# Mutating a nanobody against a cyanobacterial toxin

The target, a toxin from Cyanophyceae (possibly a single domain of it): MAAQRELSPQAQEDLIEIWSYIAQFSEEAADRIIDTIYQKADLLAQSPYMGKERSELHPSLRSFVIEKYVLFYRPIEENGIEVVRVLHGARDIEQLL

The starting nanobody, numbered sequentially along the chain: QVQLQESGGGLVQAGGSLRLSCAKSGRRISLKRMGWFRQAPGKEREFVAAINLKSGSTNYADSVKGRFTILRDKGMNTAYLQMNSLEPEDTAVYYCAASMTPSNLRSDYIFWGQGTQVTVSS

Predicted starting complex, target first:
């Protein structure tokens, strides 16, 4: 049975913003990074504890680096993850979480 | 932001036809798949049909195969659902949905319309 992967409403908006920003320069690159983010999220859903523990930011929060972005997620009880945010690594992450 | 708007719903007698339309508006974004879901009173929302916007490849729920046809307009980010040989059991609110990936996983449909009522009378 495939592991569950959910995107929070804010994570969904994060993906739209990422696509929009990169597409100003290249739609092909924007499509590629979105595909990569989904692929890594699916990988994490199958191994929820693989990412770095970030309990200093929020209980149960974990992170995983994808190119210049950081995917923030939490494991969910029935095997899988919820993606909480996807943020550019240069941003002030504590203010955004 | 990104908005999906359904149209074409209404009341039709059994055996009749309707064509639903779903148009994307608002912020520009690359959609890879569009689809239709429906929800009858007292039931869960269920998949009806989807189309890969680039390849034209389609998927249908078994309950509508041969009666419904999903189509796309490449230049307009618009999907259509042609519904023929309608039955009372097709009565539902029909929702347009879209995805930024080509996969047909329900969790990948992150854009949703408000829904349009289709009622099929005996």
């Amino acid at each position: 049975m495939a592991a569950q992967r959910e995107l929070s409403p804010q994570a969904q908006e994060d993906l739209i913003e990422i696509w929009s920003y990169i597409a100003q320069f290249s739609e092909e690159a924007a499509d590629r990074i979105i595909d990569t983010i989904y692929q890594k999220a699916d990988l994490l859903a199958q191994s929820p504890y693989m990412g770095k523990e970030r309990s200093e930011l929020h209980p149960s929060l974990r992170s995983f680096v994808i190119e210049k972005y950081v995917l923030f997620y939490r494991p969910i009880e029935e095997n899988g993850i919820e993606v909480v945010r996807v943020l550019h690594g240069a941003r002030d992450i504590e203010q955004l979480l | 932001q990104v908005q999906l708007q359904e149209s074409g719903g209404g009341l039709v007698q059994a055996g009749g036809s309707l064509r639903l339309s779903c148009a994307k508006s608002g912020r520009r974004i690359s959609l890879k798949r569009m689809g239709w879901f429906r929800q009858a009173p007292g039931k869960e929302r269920e998949f009806v049909a989807a189309i890969n916007l680039k390849s034209g490849s389609t998927n249908y729920a078994d309950s509508v195969k041969g009666r419904f046809t999903i189509l796309r307009d490449k230049g307009m980010n618009t999907a259509y659902l042609q519904m023929n040989s309608l039955e009372p059991e097709d009565t539902a609110v029909y929702y347009c949905a879209a995805s930024m990936t080509p996969s047909n996983l329900r969790s990948d449909y992150i854009f949703w319309g408000q829904g349009t009522q289709v009622t099929v009378s005996s």

All structures and binding effects here are computed rather than measured, so they may be mistaken.

## Trial 1: Arg27Tyr + Ser30Gly

Against the template (the best design so far, here the starting nanobody), Arg27Tyr + Ser30Gly is predicted to lose on binding. Both positions sit in the binder's CDR1 loop. Arg27 hydrogen bonds to target Ser20, while tyrosine finds no lasting partner. Ser30 rests against target Trp19 and hydrogen bonds to target Asp31, and glycine only grazes them. Binder Lys32 gains packing against Asp31, apparently too little to compensate. Either mutation could be responsible.

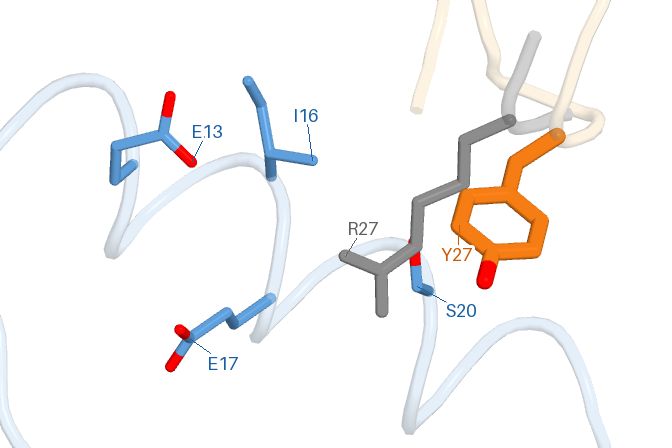
Arg27Tyr near target Glu13, Ile16, Glu17 and Ser20, with the old side chain gray, the new one orange and target residues blue. The close-ups each come from a single predicted structure, whose polar contacts are dashed; the text follows the consensus of the predictions, so the two can differ.

## Trial 2: Ser30Phe

With Ser30Phe, the modelled grip on the target loosens. The ring lies against target Asp31 but cannot replace serine's hydrogen bond, and the contact with target Trp19 goes. Binder Arg28 also stops packing against target Glu27, and binder Lys32 loses its salt bridge to Asp31. A large nonpolar group seems a poor match for this acidic spot.

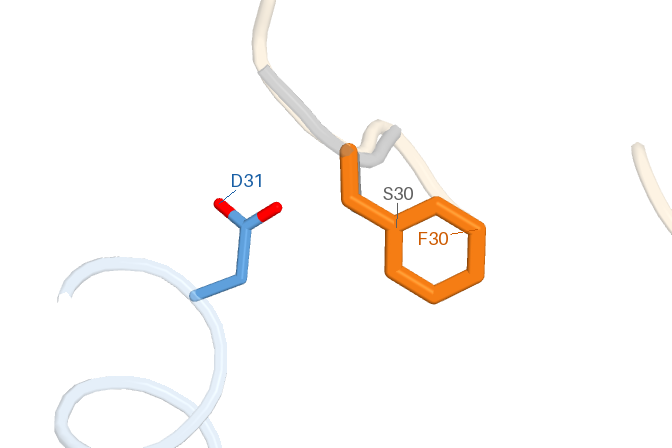
Ser30Phe beside target Asp31, with the old binder laid onto the new pose.

## Trial 3: Arg28Lys

Following Arg28Lys, the nanobody is expected to bind about as tightly as the template. Lysine preserves this CDR1 position's salt bridge to target Glu27, while its packing moves from Glu27 to target Trp19. A positive charge on a long side chain appears sufficient. The tie leaves Arg28 in the template.

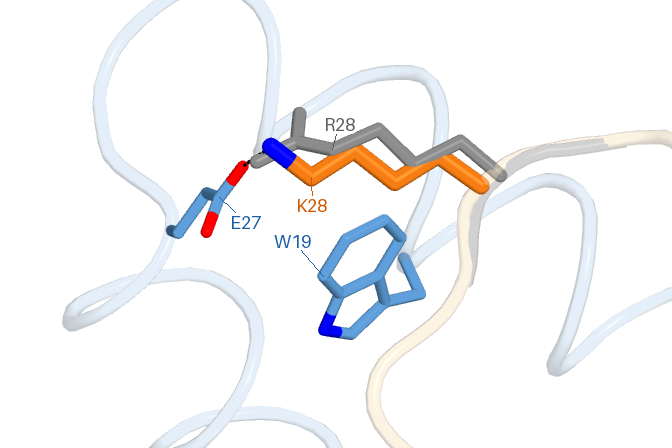
Arg28Lys with target Trp19 and Glu27.

## Trial 4: Ser107Ile

For Ser107Ile, computed binding is on par with the template's. This CDR3 serine only brushes target Arg5, whereas isoleucine leans on target Glu6. Binder Arg27 also picks up a salt bridge to target Glu13. The added contacts bring no clear benefit, and the mutation is not kept.

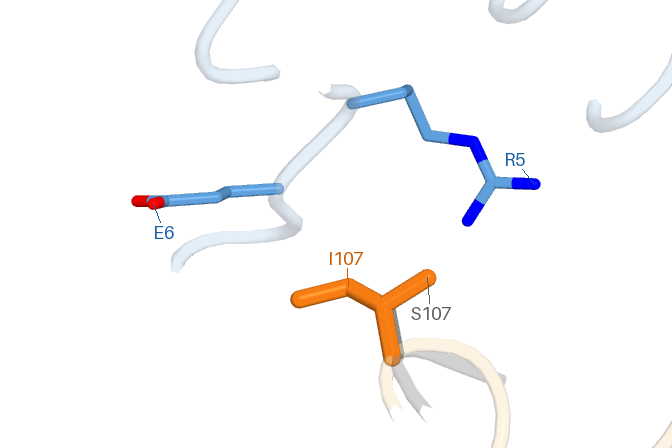
Ser107Ile with target Arg5 and Glu6.

## Trial 5: Asp108Tyr

Predicted affinity for the Asp108Tyr variant goes down. In CDR3, Asp108 forms a salt bridge with target Arg5. Tyrosine instead lies against target Arg5, Leu7 and Tyr38 and hydrogen bonds to target Asp42. It touches more of the target yet does worse, which suggests that the charge pair is worth more than the added surface.

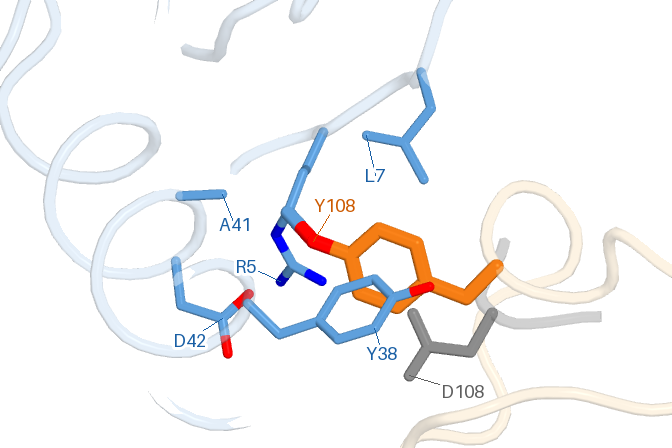
Asp108Tyr among target Arg5, Leu7, Tyr38 and Asp42.

## Trial 6: Ser30His

Ser30His is predicted to tie with the template on binding. Histidine keeps both the contact with target Trp19 and the hydrogen bond to target Asp31, and adds packing against that aspartate. Binder Lys32 loses its salt bridge, as it does with Ser30Phe, so histidine's polar ring may be why it fares better than phenylalanine. Ser30 stays.

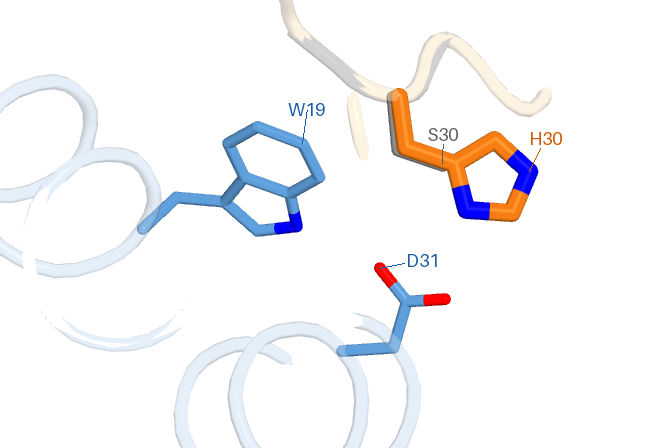
Ser30His with target Trp19 and Asp31.

## Trial 7: Ile110Val

The computed grip of the Ile110Val variant loosens. Both side chains at this CDR3 position sit against target Gln12, so the contacts do not explain the drop. Valine is one carbon smaller and may simply fill the space less well.

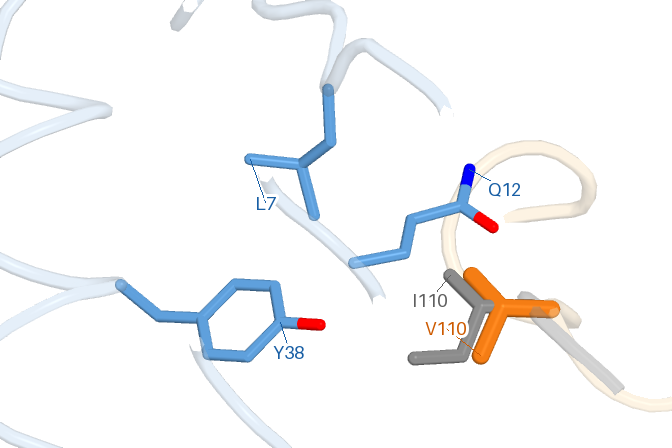
Ile110Val near target Leu7, Gln12 and Tyr38.

## Trial 8: Ser30Met + Asp108Tyr

Following Ser30Met + Asp108Tyr, the nanobody is expected to bind far less tightly. The mutations remove the groups that hydrogen bond to target Asp31 and pair with target Arg5, and the resulting complex is too uncertain to read contacts from. Asp108Tyr alone costs less, so methionine probably adds to the damage, at least in this combination.

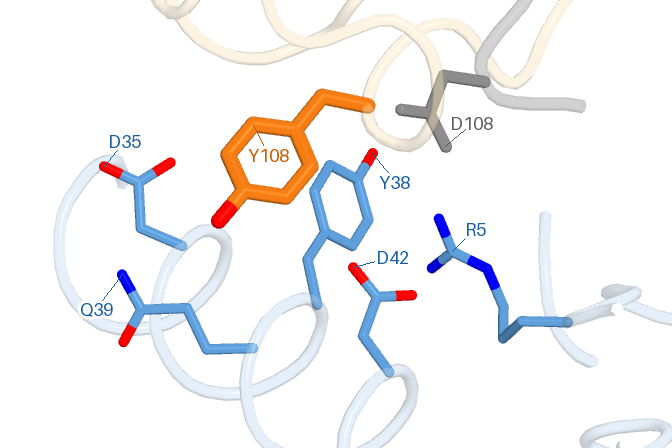
Asp108Tyr in the double mutant, with target Arg5, Tyr38 and Asp42.

## Trial 9: Ile29Pro + Ser30Val

For Ile29Pro + Ser30Val, predicted binding roughly matches the template's. In CDR1, Ile29 contacts target Ile16 and Trp19, and proline keeps only Trp19. Valine hardly reaches target Asp31. The binder shifts, losing the links from its Arg27, Lys32 and Met100 to target Ser20, Asp31 and Trp19, respectively.

In exchange, binder Arg28 pairs with target Asp31, binder Leu105 meets target Arg5, and binder Ser107 hydrogen bonds to the backbone of target Leu7. These gains plausibly offset the losses. Neither mutation is kept.

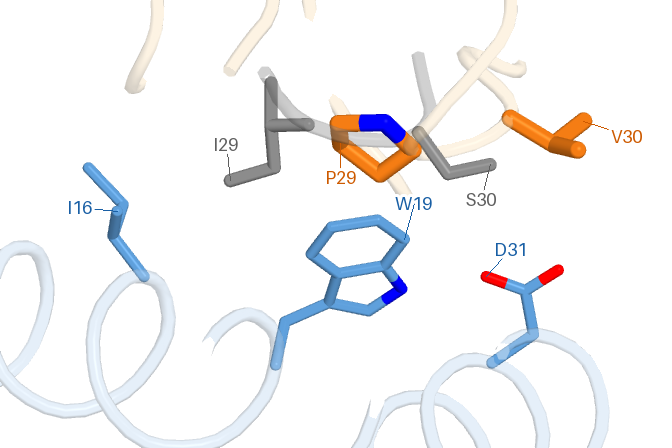
Ile29Pro + Ser30Val with target Ile16, Trp19 and Asp31.

## Trial 10: Arg33Ala + Ile110Leu

Predicted affinity falls with Arg33Ala + Ile110Leu. Position 33, in CDR1, has no stable target contact before or after. Leu110 retains target Gln12 and also reaches target Ile16, but binder Ile29 loses Ile16. Binder Arg28's packing against target Glu27 and binder Lys32's salt bridge to target Asp31 also disappear. Either mutation might unsettle CDR1 indirectly.

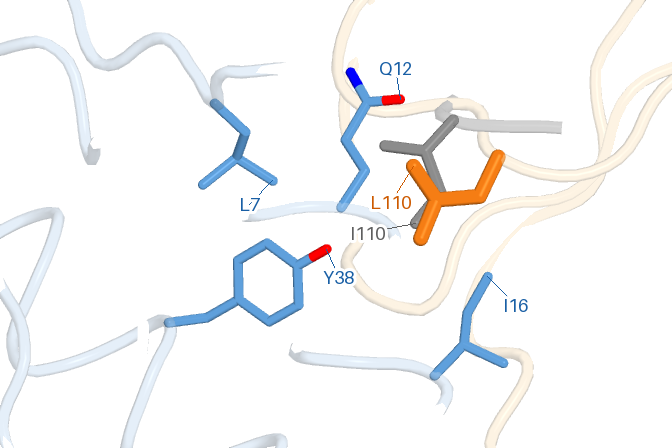
Ile110Leu among target Leu7, Gln12, Ile16 and Tyr38.

## Trial 11: Lys32His

Against the template, Lys32His is predicted to lose on binding. This CDR1 lysine forms a salt bridge with target Asp31, which the shorter, mostly neutral histidine scarcely reaches. Trials 6 and 9 lose the same bridge and still tie, but they gain other contacts. The likely problem here is that nothing replaces it.

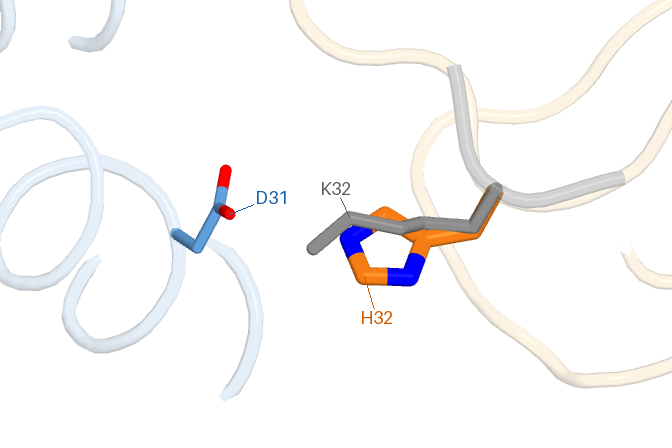
Lys32His beside target Asp31.

## Trial 12: Arg27Lys + Asp108Glu

With Arg27Lys + Asp108Glu, the modelled grip loosens sharply. In the template, Arg27 hydrogen bonds to target Ser20 and Asp108 pairs with target Arg5, but the variant cannot be placed reliably on the target. Both charges are preserved, so side chain length or shape probably matters at one or both positions.

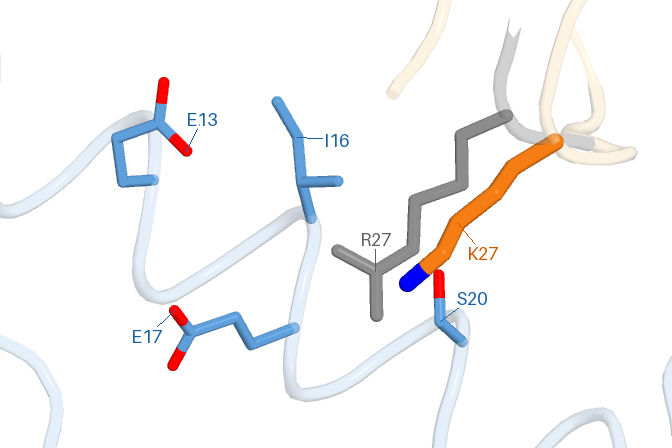
Arg27Lys near target Glu13, Ile16, Glu17 and Ser20.

## Trial 13: Arg28Asn

Following Arg28Asn, the nanobody is expected to bind less tightly. Short, neutral asparagine gives up the salt bridge to target Glu27 and only skims that residue and target Trp19. Binder Ser30 loses its hydrogen bond to target Asp31, although binder Arg27 gains contact with target Ile16. Since lysine is tolerated, position 28 seems to need charge and reach.

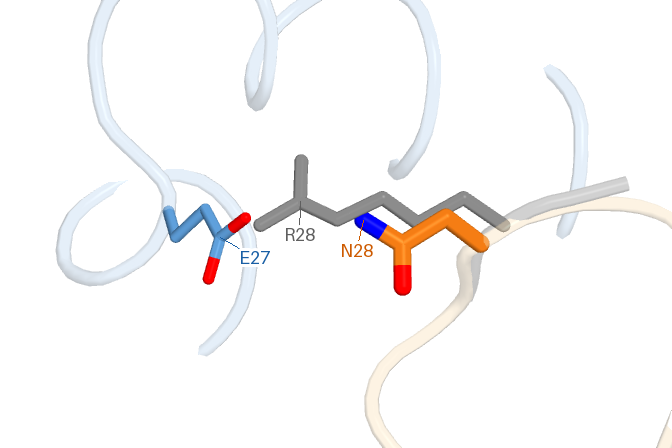
Arg28Asn beside target Glu27.

## Trial 14: Ile110Gln

For Ile110Gln, computed binding is far weaker than the template's. Isoleucine sits against target Gln12, while the glutamine variant yields no trustworthy arrangement to inspect. With target Leu7, Leu15, Ile16 and Tyr38 nearby, the surroundings are largely hydrophobic, and a polar amide probably suits them poorly.

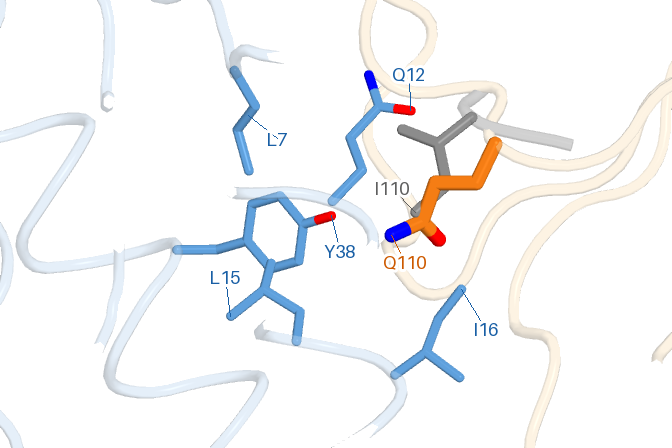
Ile110Gln with target Leu7, Gln12, Leu15, Ile16 and Tyr38.

## Trial 15: Arg27Lys + Ser30Tyr

Predicted affinity for Arg27Lys + Ser30Tyr goes down. Lysine loses the hydrogen bond to target Ser20. Tyrosine lies against target Asp31 without serine's hydrogen bond or its contact with target Trp19. Binder Ile29 also loses target Ile16, and binder Lys32 its salt bridge. The pattern resembles Ser30Phe, but the two mutations' effects cannot be separated.

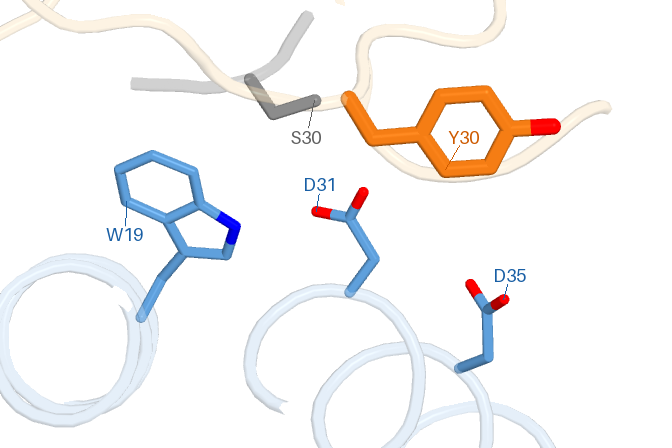
Ser30Tyr with target Trp19, Asp31 and Asp35.

## Trial 16: Leu105Arg

Against the template, Leu105Arg is predicted to win on binding. This CDR3 leucine has no persistent contact with the target, whereas arginine reaches target Asp42 and forms a salt bridge. It also lies against target Arg5, bringing two positive charges close, but the new contacts apparently outweigh that repulsion. This variant becomes the template.

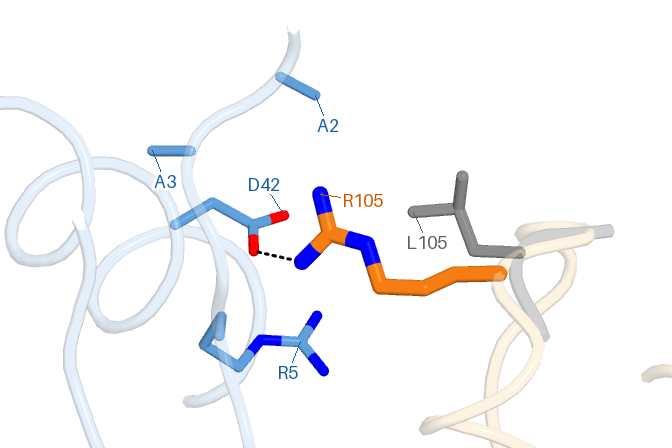
Leu105Arg near target Ala2, Ala3, Arg5 and Asp42.

## Trial 17: Thr101Ile + Ser107Glu

With Thr101Ile + Ser107Glu, both in CDR3, the modelled grip tightens. Isoleucine rests against target Tyr38, as threonine does. In the current template, Ser107 hydrogen bonds to the backbone of target Arg5, while glutamate only grazes that residue. Binder Lys32 loses a salt bridge to target Asp35, and binder Arg105 stops packing against Arg5.

These contacts do not account for the gain. Isoleucine may suit the aromatic ring better, or glutamate may ease the local positive charge, but neither is tested alone. Both join the template.

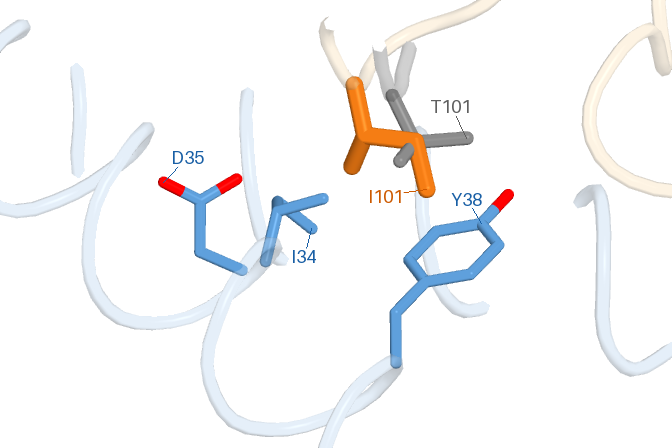
Thr101Ile with target Ile34, Asp35 and Tyr38.

## Trial 18: Arg28Lys

Following Arg28Lys, the nanobody is expected to bind about as tightly as the updated template. Both side chains lie against target Trp19 and form a salt bridge with target Glu27. As in trial 3, either long cation seems to serve, and Arg28 is retained.

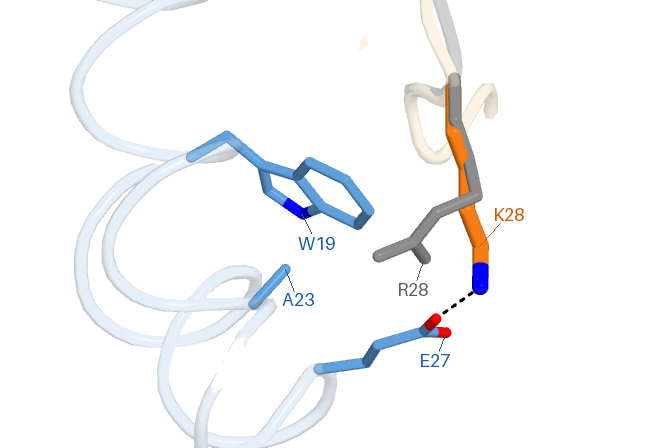
Arg28Lys with target Trp19, Ala23 and Glu27.

## Trial 19: Ile110Val

For Ile110Val, computed binding is far weaker than the current template's. Contact with target Gln12 again survives, leaving the drop unexplained by contacts. The penalty is larger than in trial 7, which suggests that the altered CDR3 depends even more on a close fit here. Ile110 stays.

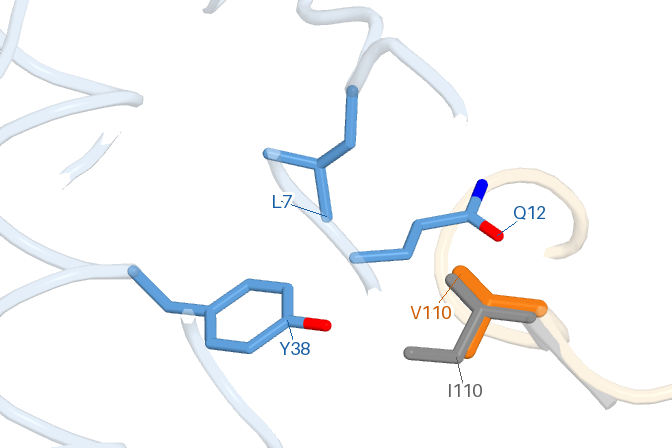
Ile110Val with target Leu7, Gln12 and Tyr38.

## What this target wants from a binder

The best design comes from trial 17 and carries Thr101Ile + Leu105Arg + Ser107Glu. Its predicted binding is far better than the starting nanobody's, and its interface is modelled with confidence.

Final sequence: QVQLQESGGGLVQAGGSLRLSCAKSGRRISLKRMGWFRQAPGKEREFVAAINLKSGSTNYADSVKGRFTILRDKGMNTAYLQMNSLEPEDTAVYYCAASMIPSNRREDYIFWGQGTQVTVSS

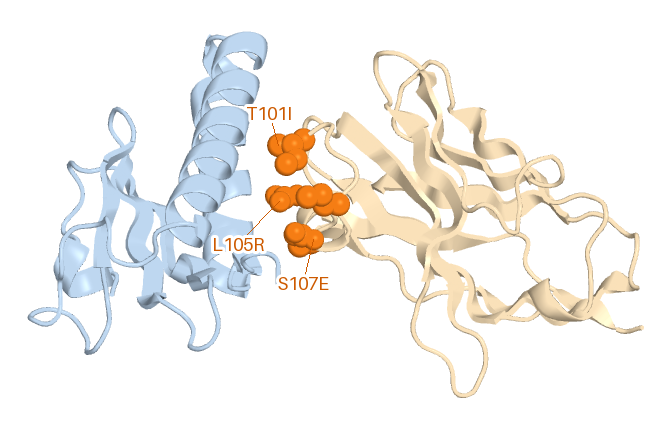
The whole final complex, with the target pale blue, the binder pale orange and the side chains that differ from the start as orange spheres.

In CDR1, the predictions favor long, positive side chains facing the target's acidic helices. Binder Arg27 pairs with target Glu17 and hydrogen bonds to target Ser20, arginine or lysine at 28 pairs with target Glu27, and binder Lys32 pairs with target Asp31. Serine or histidine at 30 supplies a hydrogen bond to that same aspartate.

They also favor hydrophobic packing. Binder Ile29 covers target Ile16 and Trp19, Met100 meets target Leu15, Trp19 and Ile34, Ile101 meets target Tyr38, and Phe111 meets target Ile16. Met100 and Phe111 are never mutated, so their importance is inferred from contacts alone. Position 110, against target Gln12, does best with isoleucine among the residues tried.

CDR3 is favored with complementary charges: Asp108 for target Arg5, and Arg105 for target Asp42. Leu105Arg is the only predicted gain traced to a single mutation, while Ile101 and Glu107 are supported only as a pair.

The predictions argue against a smaller or polar residue at binder position 110, phenylalanine at 30, tyrosine at 108, and shorter, neutral residues at 28 or 32. Even swaps that preserve charge deserve caution, given Arg27Lys + Asp108Glu, and extra contacts alone do not ensure better predicted binding.